Engineer: The surface this nanobody covers is a helix and its neighbouring loops, rich in arginine and lysine, on a bacterial methylated-DNA--protein-cysteine methyltransferase.

The target sequence is: MRFADKVRRVVSRIPKGKTMTYKEVAARAGNPKAARAVGAIMRANRDPKTVPCHRVVRSDGALGGYSRGGKAVKKRLLTKEGALR

The starting nanobody is: EVQLVESGGGLVQAGGSLRLSCAASGSTSNTFAMGWYRQAPGKQRVVVASIDDDGFIDYSNSVKGRFTISRDNAKNTVYLQMNSLKPEDTAVYYCWLLSTSLDRYWGQGTQVTVSS

Here is the predicted structure of the unmutated complex.
């Protein structure tokens, strides 16, 4: 299985109201040093219903980017899901 | 199933103003957010402004205080009022829409050129 497929599988299992960091996703996908590659895979994601990339955030508490409207839209999505505050 | 049409771009002197419009048509009843991205020559497309279904607005730091996004729900149209324009604002401006199912739609883009 390709690393990108493992990443998508890990992210697909993040429930509504929860988040995971890029580093945690990379580790669970089998390459703990590949957090930047996880970010690239999330930016290329074409299926946000199956792979909820907005639930992947930075380990320092920042949200990271979101290709579907930027950080503010990501924040609004996470807030409505109960994952923030 | 959603079409976006931008208008209002053009050539303007530094310090000037332009107003961009983006009309949405098709299946617009399930819109989560709309806004603007821009792409300067040789650079990546970046967010400029957004407005969500609750009226929550956000701007990039580079445009705060100079640009204003607004929405006319009756016309399914968003606007970007761009004041105090700088040469650094030169880019193709793309309207975007994010549905509640997280499908993203782009317009074709409108060129804004700010001369010094």
């Amino acid at each position: 299985m390709r690393f990108a497929d493992k990443v998508r599988r890990v992210v697909s299992r993040i429930p509504k109201g929860k988040t995971m960091t890029y580093k945690e996703v990379a580790a669970r996908a089998g390459n703990p040093k590949a957090a930047r590659a996880v970010g690239a895979i999330m930016r290329a994601n074409r299926d946000p219903k199956t792979v909820p990339c907005h639930r992947v955030v930075r380990s320092d508490g920042a949200l990271g980017g979101y290709s579907r409207g930027g950080k503010a839209v990501k924040k609004r999505l996470l807030t409505k899901e109960g994952a923030l505050r | 199933e959603v079409q976006l049409v931008e208008s209002g771009g053009g050539l303007v002197q530094a310090g000037g103003s332009l107003r961009l419009s983006c009309a949405a048509s098709g299946s617009t009843s399930n819109t989560f957010a709309m806004g603007w991205y821009r792409q300067a020559p040789g650079k990546q497309r970046v967010v400029v402004a957004s407005i969500d279904d609750d009226g929550f607005i956000d701007y990039s730091n580079s445009v705060k205080g100079r640009f204003t996004i607004s929405r006319d729900n009756a016309k399914n149209t968003v606007y970007l009022q761009m004041n105090s324009l700088k040469p650094e604002d030169t880019a193709v401006y793309y309207c975007w829409l994010l549905s509640t199912s997280l499908d993203r739609y782009w317009g074709q883009g409108t060129q804004v050129t700010v001369s010094s």

Analyst: Structures and binding effects here are all model predictions, so experiments might show something different. Numbering is sequential along each chain, not an antibody scheme. Each variant is compared with the template, the best design so far.

Engineer: Would you expect S101T, in CDR3, to help this binder engage the target?

Analyst: No, predicted engagement seems unaffected. The binder's Ser101 rests against target Lys49, while threonine only grazes it. The extra methyl brings no evident benefit, so serine stays.

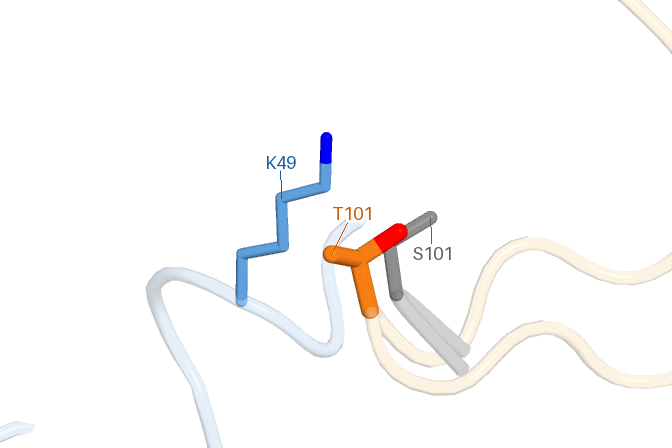
S101T beside target Lys49, with the old side chain gray, the new one orange and target residues blue. The close-ups each come from a single predicted structure, whose polar contacts are dashed; a bond that most other predictions lack is treated as absent in the text.

Engineer: What is your best estimate of whether R104Y, also in CDR3, strengthens, weakens or preserves binding?

Analyst: Weakens, by this estimate. The binder's Arg104 hydrogen-bonds to the backbone of target Ser67 and lies along target Arg68, despite their shared charge. With tyrosine, the binder cannot be placed reliably. Perhaps a rigid ring fits poorly here.

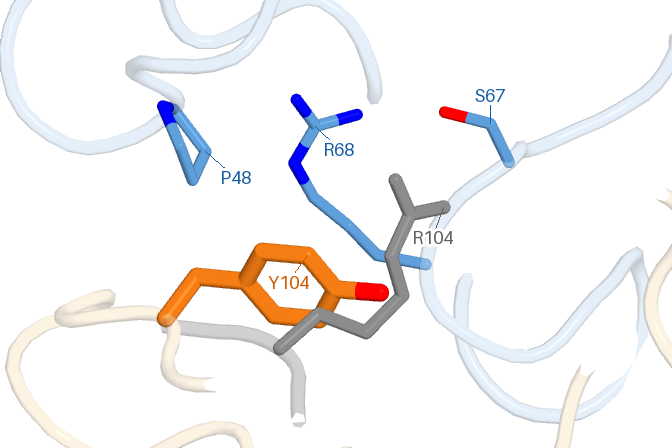
R104Y with target Pro48, Ser67 and Arg68.

Engineer: Is L102F, in the same loop, likely to strengthen binding?

Analyst: No, it is predicted to weaken it greatly. The binder's Leu102 nestles against target Pro48 and Leu77, and its backbone hydrogen-bonds to target Arg68. Phenylalanine yields no trustworthy pose, possibly because its ring is too broad for that space.

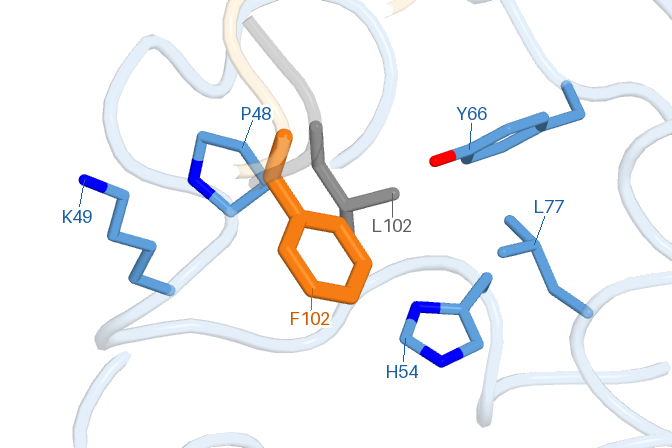
L102F overlaid on the template's pose, with target Pro48, His54 and Leu77.

Engineer: Would you expect D52E and D54Q together, in CDR2, to help engagement?

Analyst: No, they should hinder it severely, by the prediction. Both binder aspartates form salt bridges with target Arg76, and Asp54 also reaches target Lys80. The variant's placement is uncertain. Lengthening one acid and neutralizing the other may disrupt this network, but their effects cannot be separated.

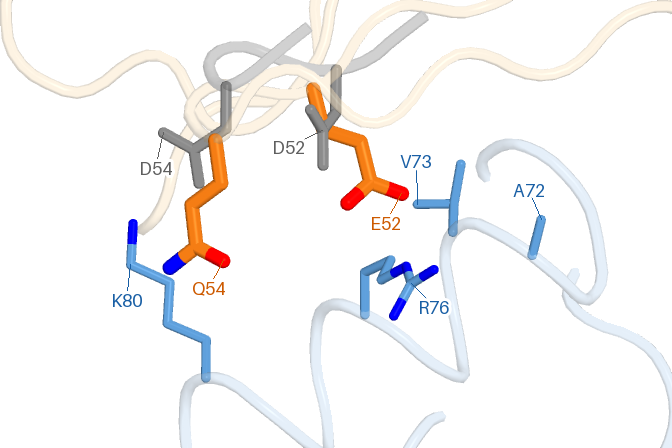
D52E and D54Q with target Arg76 and Lys80.

Engineer: What is your best estimate for R104M?

Analyst: It strengthens binding, by this estimate. Methionine gives up the hydrogen bond to target Ser67 but still lies along Arg68, now without a like charge. Given the tyrosine result, this position seems to favor a side chain that is flexible as well as neutral. This variant becomes the template.

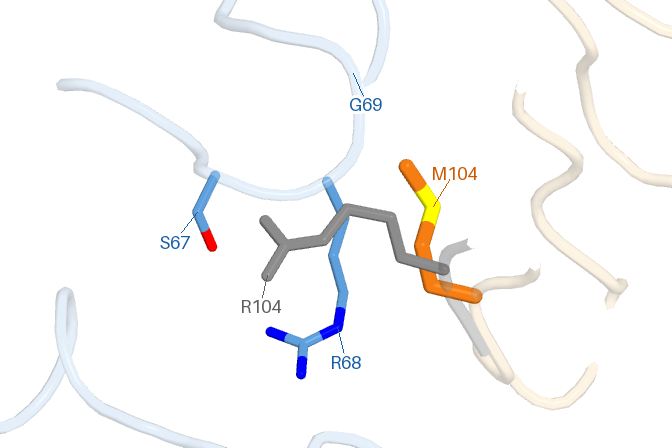
R104M with target Ser67, Arg68 and Gly69.

Engineer: Is D52L likely to strengthen binding?

Analyst: No, it probably weakens it in the model. Leucine trades the salt bridge to target Arg76 for nonpolar contact with Ala72, Val73 and Arg76. Elsewhere, binder Val47 and Ser50 gain contact with target Gly69, and binder Asp53 pairs with Arg76. But binder Tyr37 stops resting against Gly69, Phe56 leaves Arg76, and Asp54 loses its bridge to Lys80. The new contacts apparently fail to compensate.

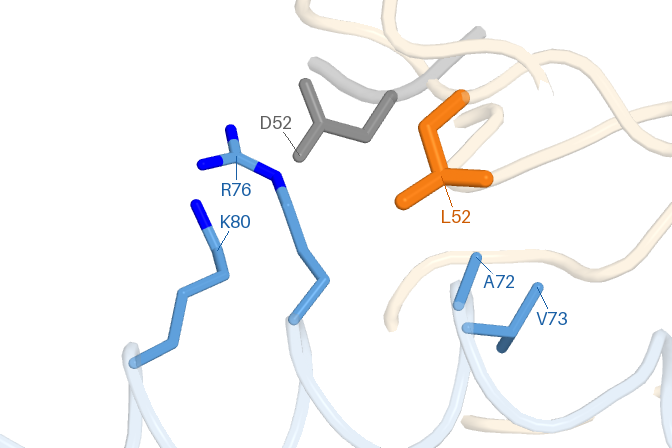
D52L with target Ala72, Val73, Arg76 and Lys80.

Engineer: Would you expect D52S to help?

Analyst: No, it should hinder predicted engagement. Serine hardly reaches target Arg76, and binder Asp54 again loses target Lys80. Since both neutral replacements do this, Asp52 may steady the wider charge network.

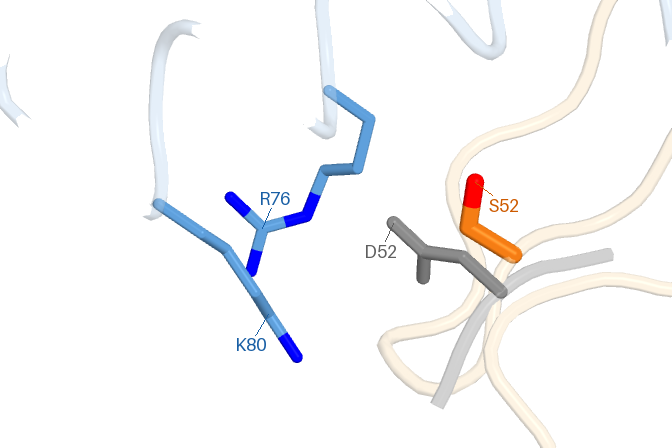
D52S with target Arg76 and Lys80.

Engineer: Could you estimate whether D58Y, in CDR2, strengthens, weakens or preserves binding?

Analyst: Preserves it, by this estimate. Aspartate and tyrosine both lean on target Ala72, and the ring finds no further partner. The template keeps Asp58.

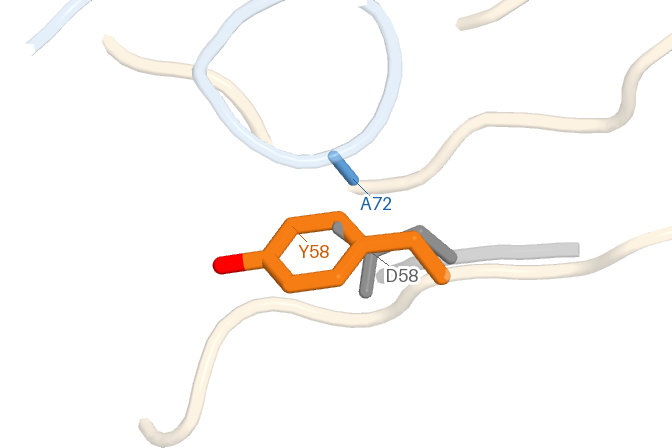
D58Y beside target Ala72.

Engineer: Is L102R likely to strengthen binding?

Analyst: Yes, likely, according to the prediction. Arginine keeps leucine's contacts with target Pro48 and Leu77, adds contact with His54, and hydrogen-bonds to both His54 and the Pro48 backbone. Its own backbone bonds to target Arg68, as leucine's does in the starting design. A slender stem with a polar tip seems to suit this site enough to outweigh the nearby positive charge of target Arg55. The template now carries R104M and L102R.

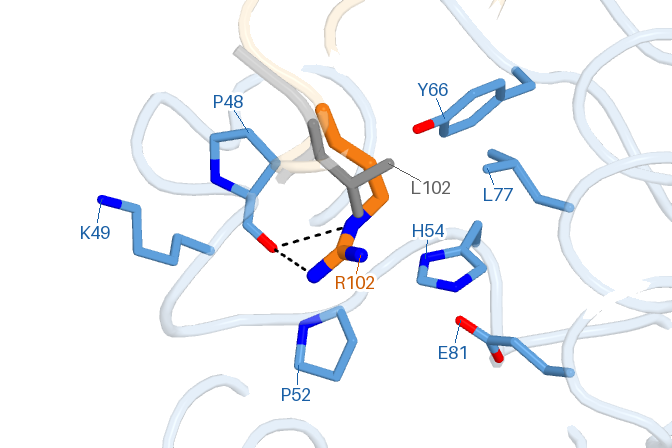
L102R with target Pro48, His54, Leu77 and Glu81.

Engineer: Would you expect S101T to help on this template?

Analyst: No, modelled engagement again seems unaffected. This time threonine rests against target Lys49 just as serine does, without offering more. Ser101 stays.

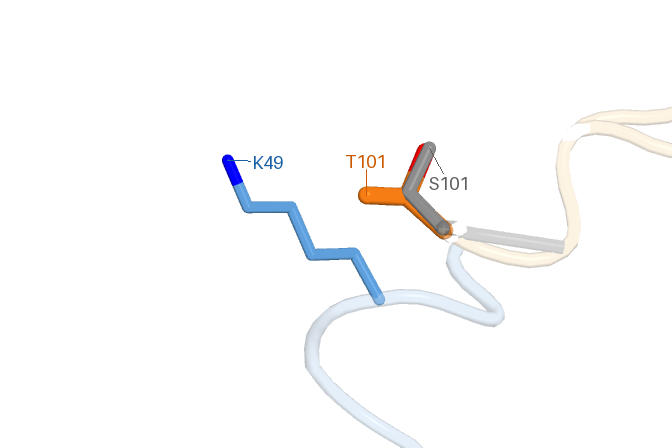
S101T beside target Lys49.

Engineer: What is your best estimate for S50D, in CDR2?

Analyst: It weakens binding, by this estimate. The binder's Ser50 only brushes target Val73. Aspartate forms a salt bridge with target Arg76, and binder Tyr37 gains a hydrogen bond to the backbone of target Gly70, but binder Asp54 loses its own bridge to Arg76. The added acid seems to compete for an arginine that already has partners.

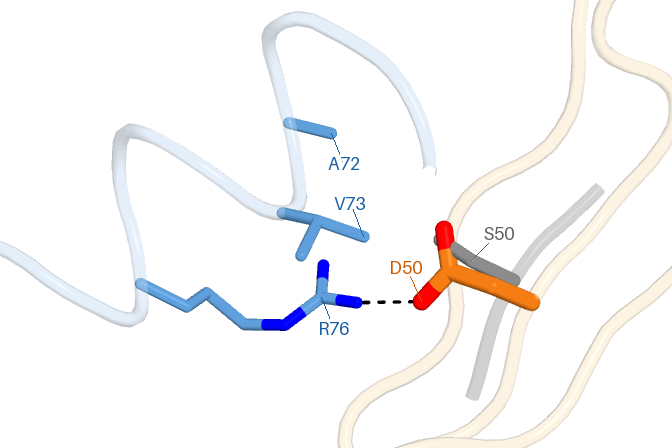
S50D with target Ala72, Val73 and Arg76.

Engineer: Is D54M likely to strengthen binding?

Analyst: No, the prediction is for weaker binding. The binder's Asp54 bridges target Arg76 and Lys80, whereas methionine makes no lasting contact. Losing both charge pairs is the likely cost.

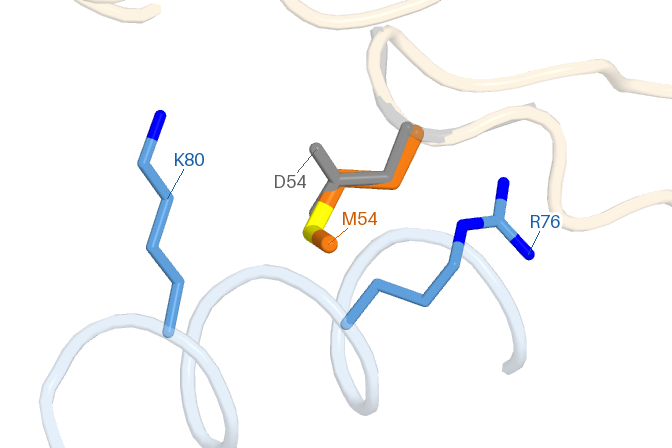
D54M with target Arg76 and Lys80.

Engineer: Would you expect D53E in CDR2, together with S99T in CDR3, to help?

Analyst: Yes, the pair is predicted to help. Glutamate keeps aspartate's salt bridge to target Lys80, and neither serine nor threonine at binder position 99 holds a contact with the target. The contacts do not explain the gain, and neither substitution can be credited alone. Both join the template.

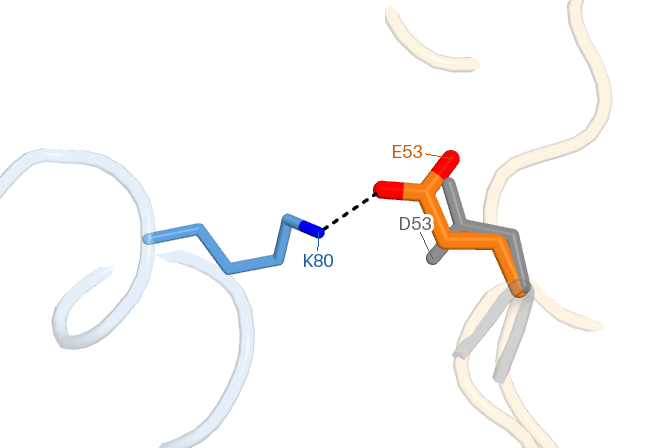
D53E, from the variant also carrying S99T, beside target Lys80.

Engineer: Could you estimate what D58N does to binding?

Analyst: Preserves it, by this estimate. Asparagine touches target Ala72 as aspartate does. Together with the tyrosine result, that suggests the charge matters little here. Asp58 remains.

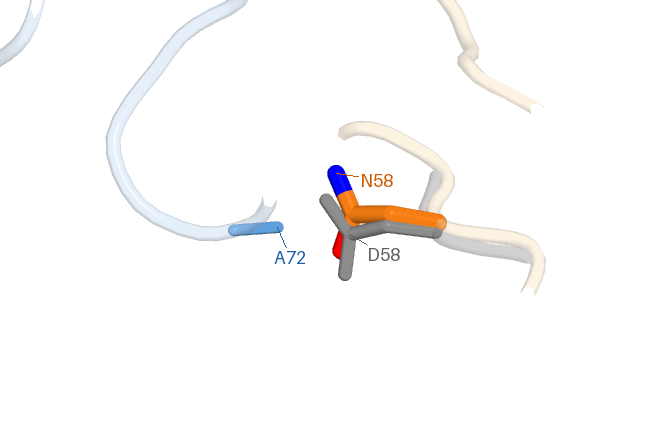
D58N beside target Ala72.

Engineer: Are D52K and F56Y, both in CDR2, likely to strengthen binding?

Analyst: No, they are predicted to weaken it greatly. In the template, binder Asp52 and Phe56 both lie against target Arg76, with Asp52 forming its salt bridge. The variant has no dependable pose. Lysine could repel that arginine, though this pair alone cannot assign the cause.

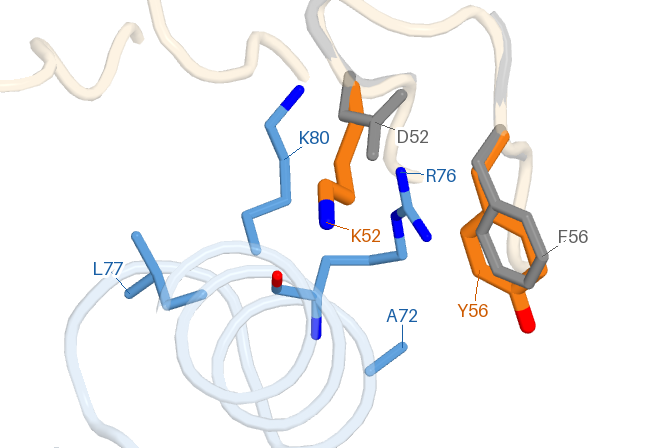
D52K and F56Y overlaid on the template's pose, with target Ala72, Arg76, Leu77 and Lys80.

Engineer: Would you expect F56Y with T100K, in CDR3, to help?

Analyst: No, predicted engagement seems unaffected. Tyrosine lies against target Arg76 as phenylalanine does, and binder position 100 has no stable contact with either side chain. Tyrosine's apparent tolerance points to D52K as the likelier problem in the previous variant. The template is unchanged.

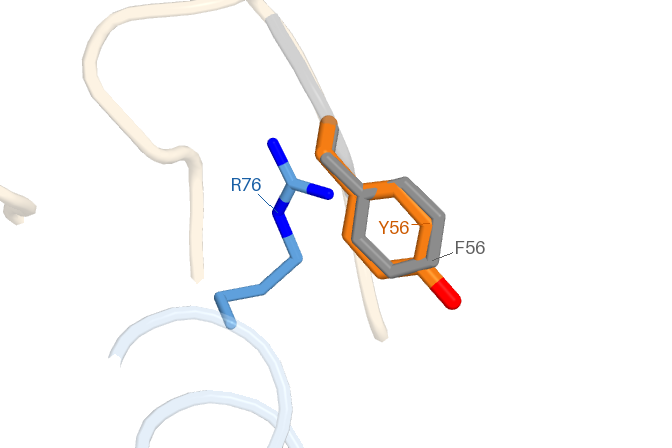
F56Y, from the variant also carrying T100K, beside target Arg76.

Engineer: What is your best estimate for R102K?

Analyst: It weakens binding, by this estimate. Lysine still touches target Pro48 and Leu77, keeps the backbone bond to Arg68, and gains a salt bridge with Glu81. However, it loses all contact with His54 and the hydrogen bond to Pro48. Arginine's forked, hydrogen-bonding tip therefore seems to matter more than positive charge alone.

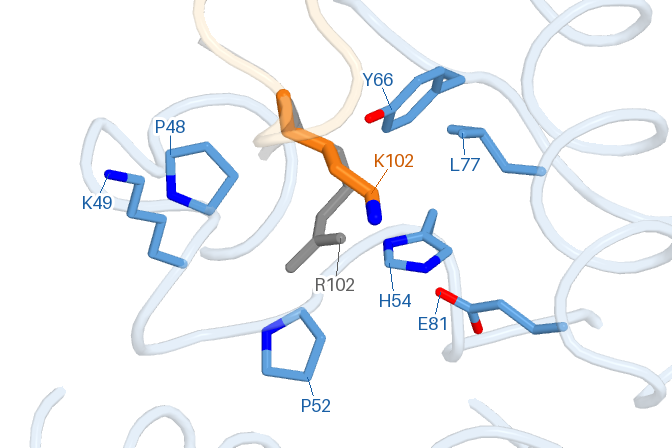
R102K with target Pro48, His54, Leu77 and Glu81.

Engineer: Which design comes out best overall?

Analyst: The one carrying D53E, S99T, L102R and R104M. It is predicted to bind far better than the starting nanobody, with moderate confidence in its interface.

Its sequence is: EVQLVESGGGLVQAGGSLRLSCAASGSTSNTFAMGWYRQAPGKQRVVVASIDEDGFIDYSNSVKGRFTISRDNAKNTVYLQMNSLKPEDTAVYYCWLLTTSRDMYWGQGTQVTVSS

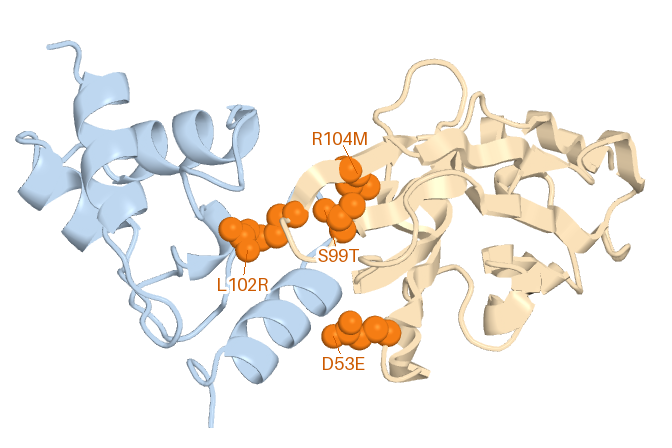
The final complex, with the target pale blue, the binder pale orange and side chains that differ from the start as orange spheres.

Engineer: What does this target want from a binder?

Analyst: The predictions favor a well-placed acidic cluster facing target Arg76 and Lys80: binder Asp52 and Asp54, with Glu53 beside them and an aromatic ring at 56. In CDR3, they favor arginine at 102, reaching target Pro48, His54 and Leu77, and a flexible, neutral methionine at 104 along target Arg68.

Other modelled contacts are never varied, so their preferences are unknown. Binder Phe32 covers the target helix from Val73 to Lys80, binder Tyr37, Trp96 and Leu98 meet the target loop from Ser67 to Gly69, and binder Asp103 pairs with target Lys49 in the final design. Binder positions 58 and 101 tolerate the replacements tried.

The predictions disfavor removing the negative charge at binder position 52 or 54, adding a competing acid at 50, placing the tested aromatic rings at 102 or 104, and exchanging Arg102 for lysine.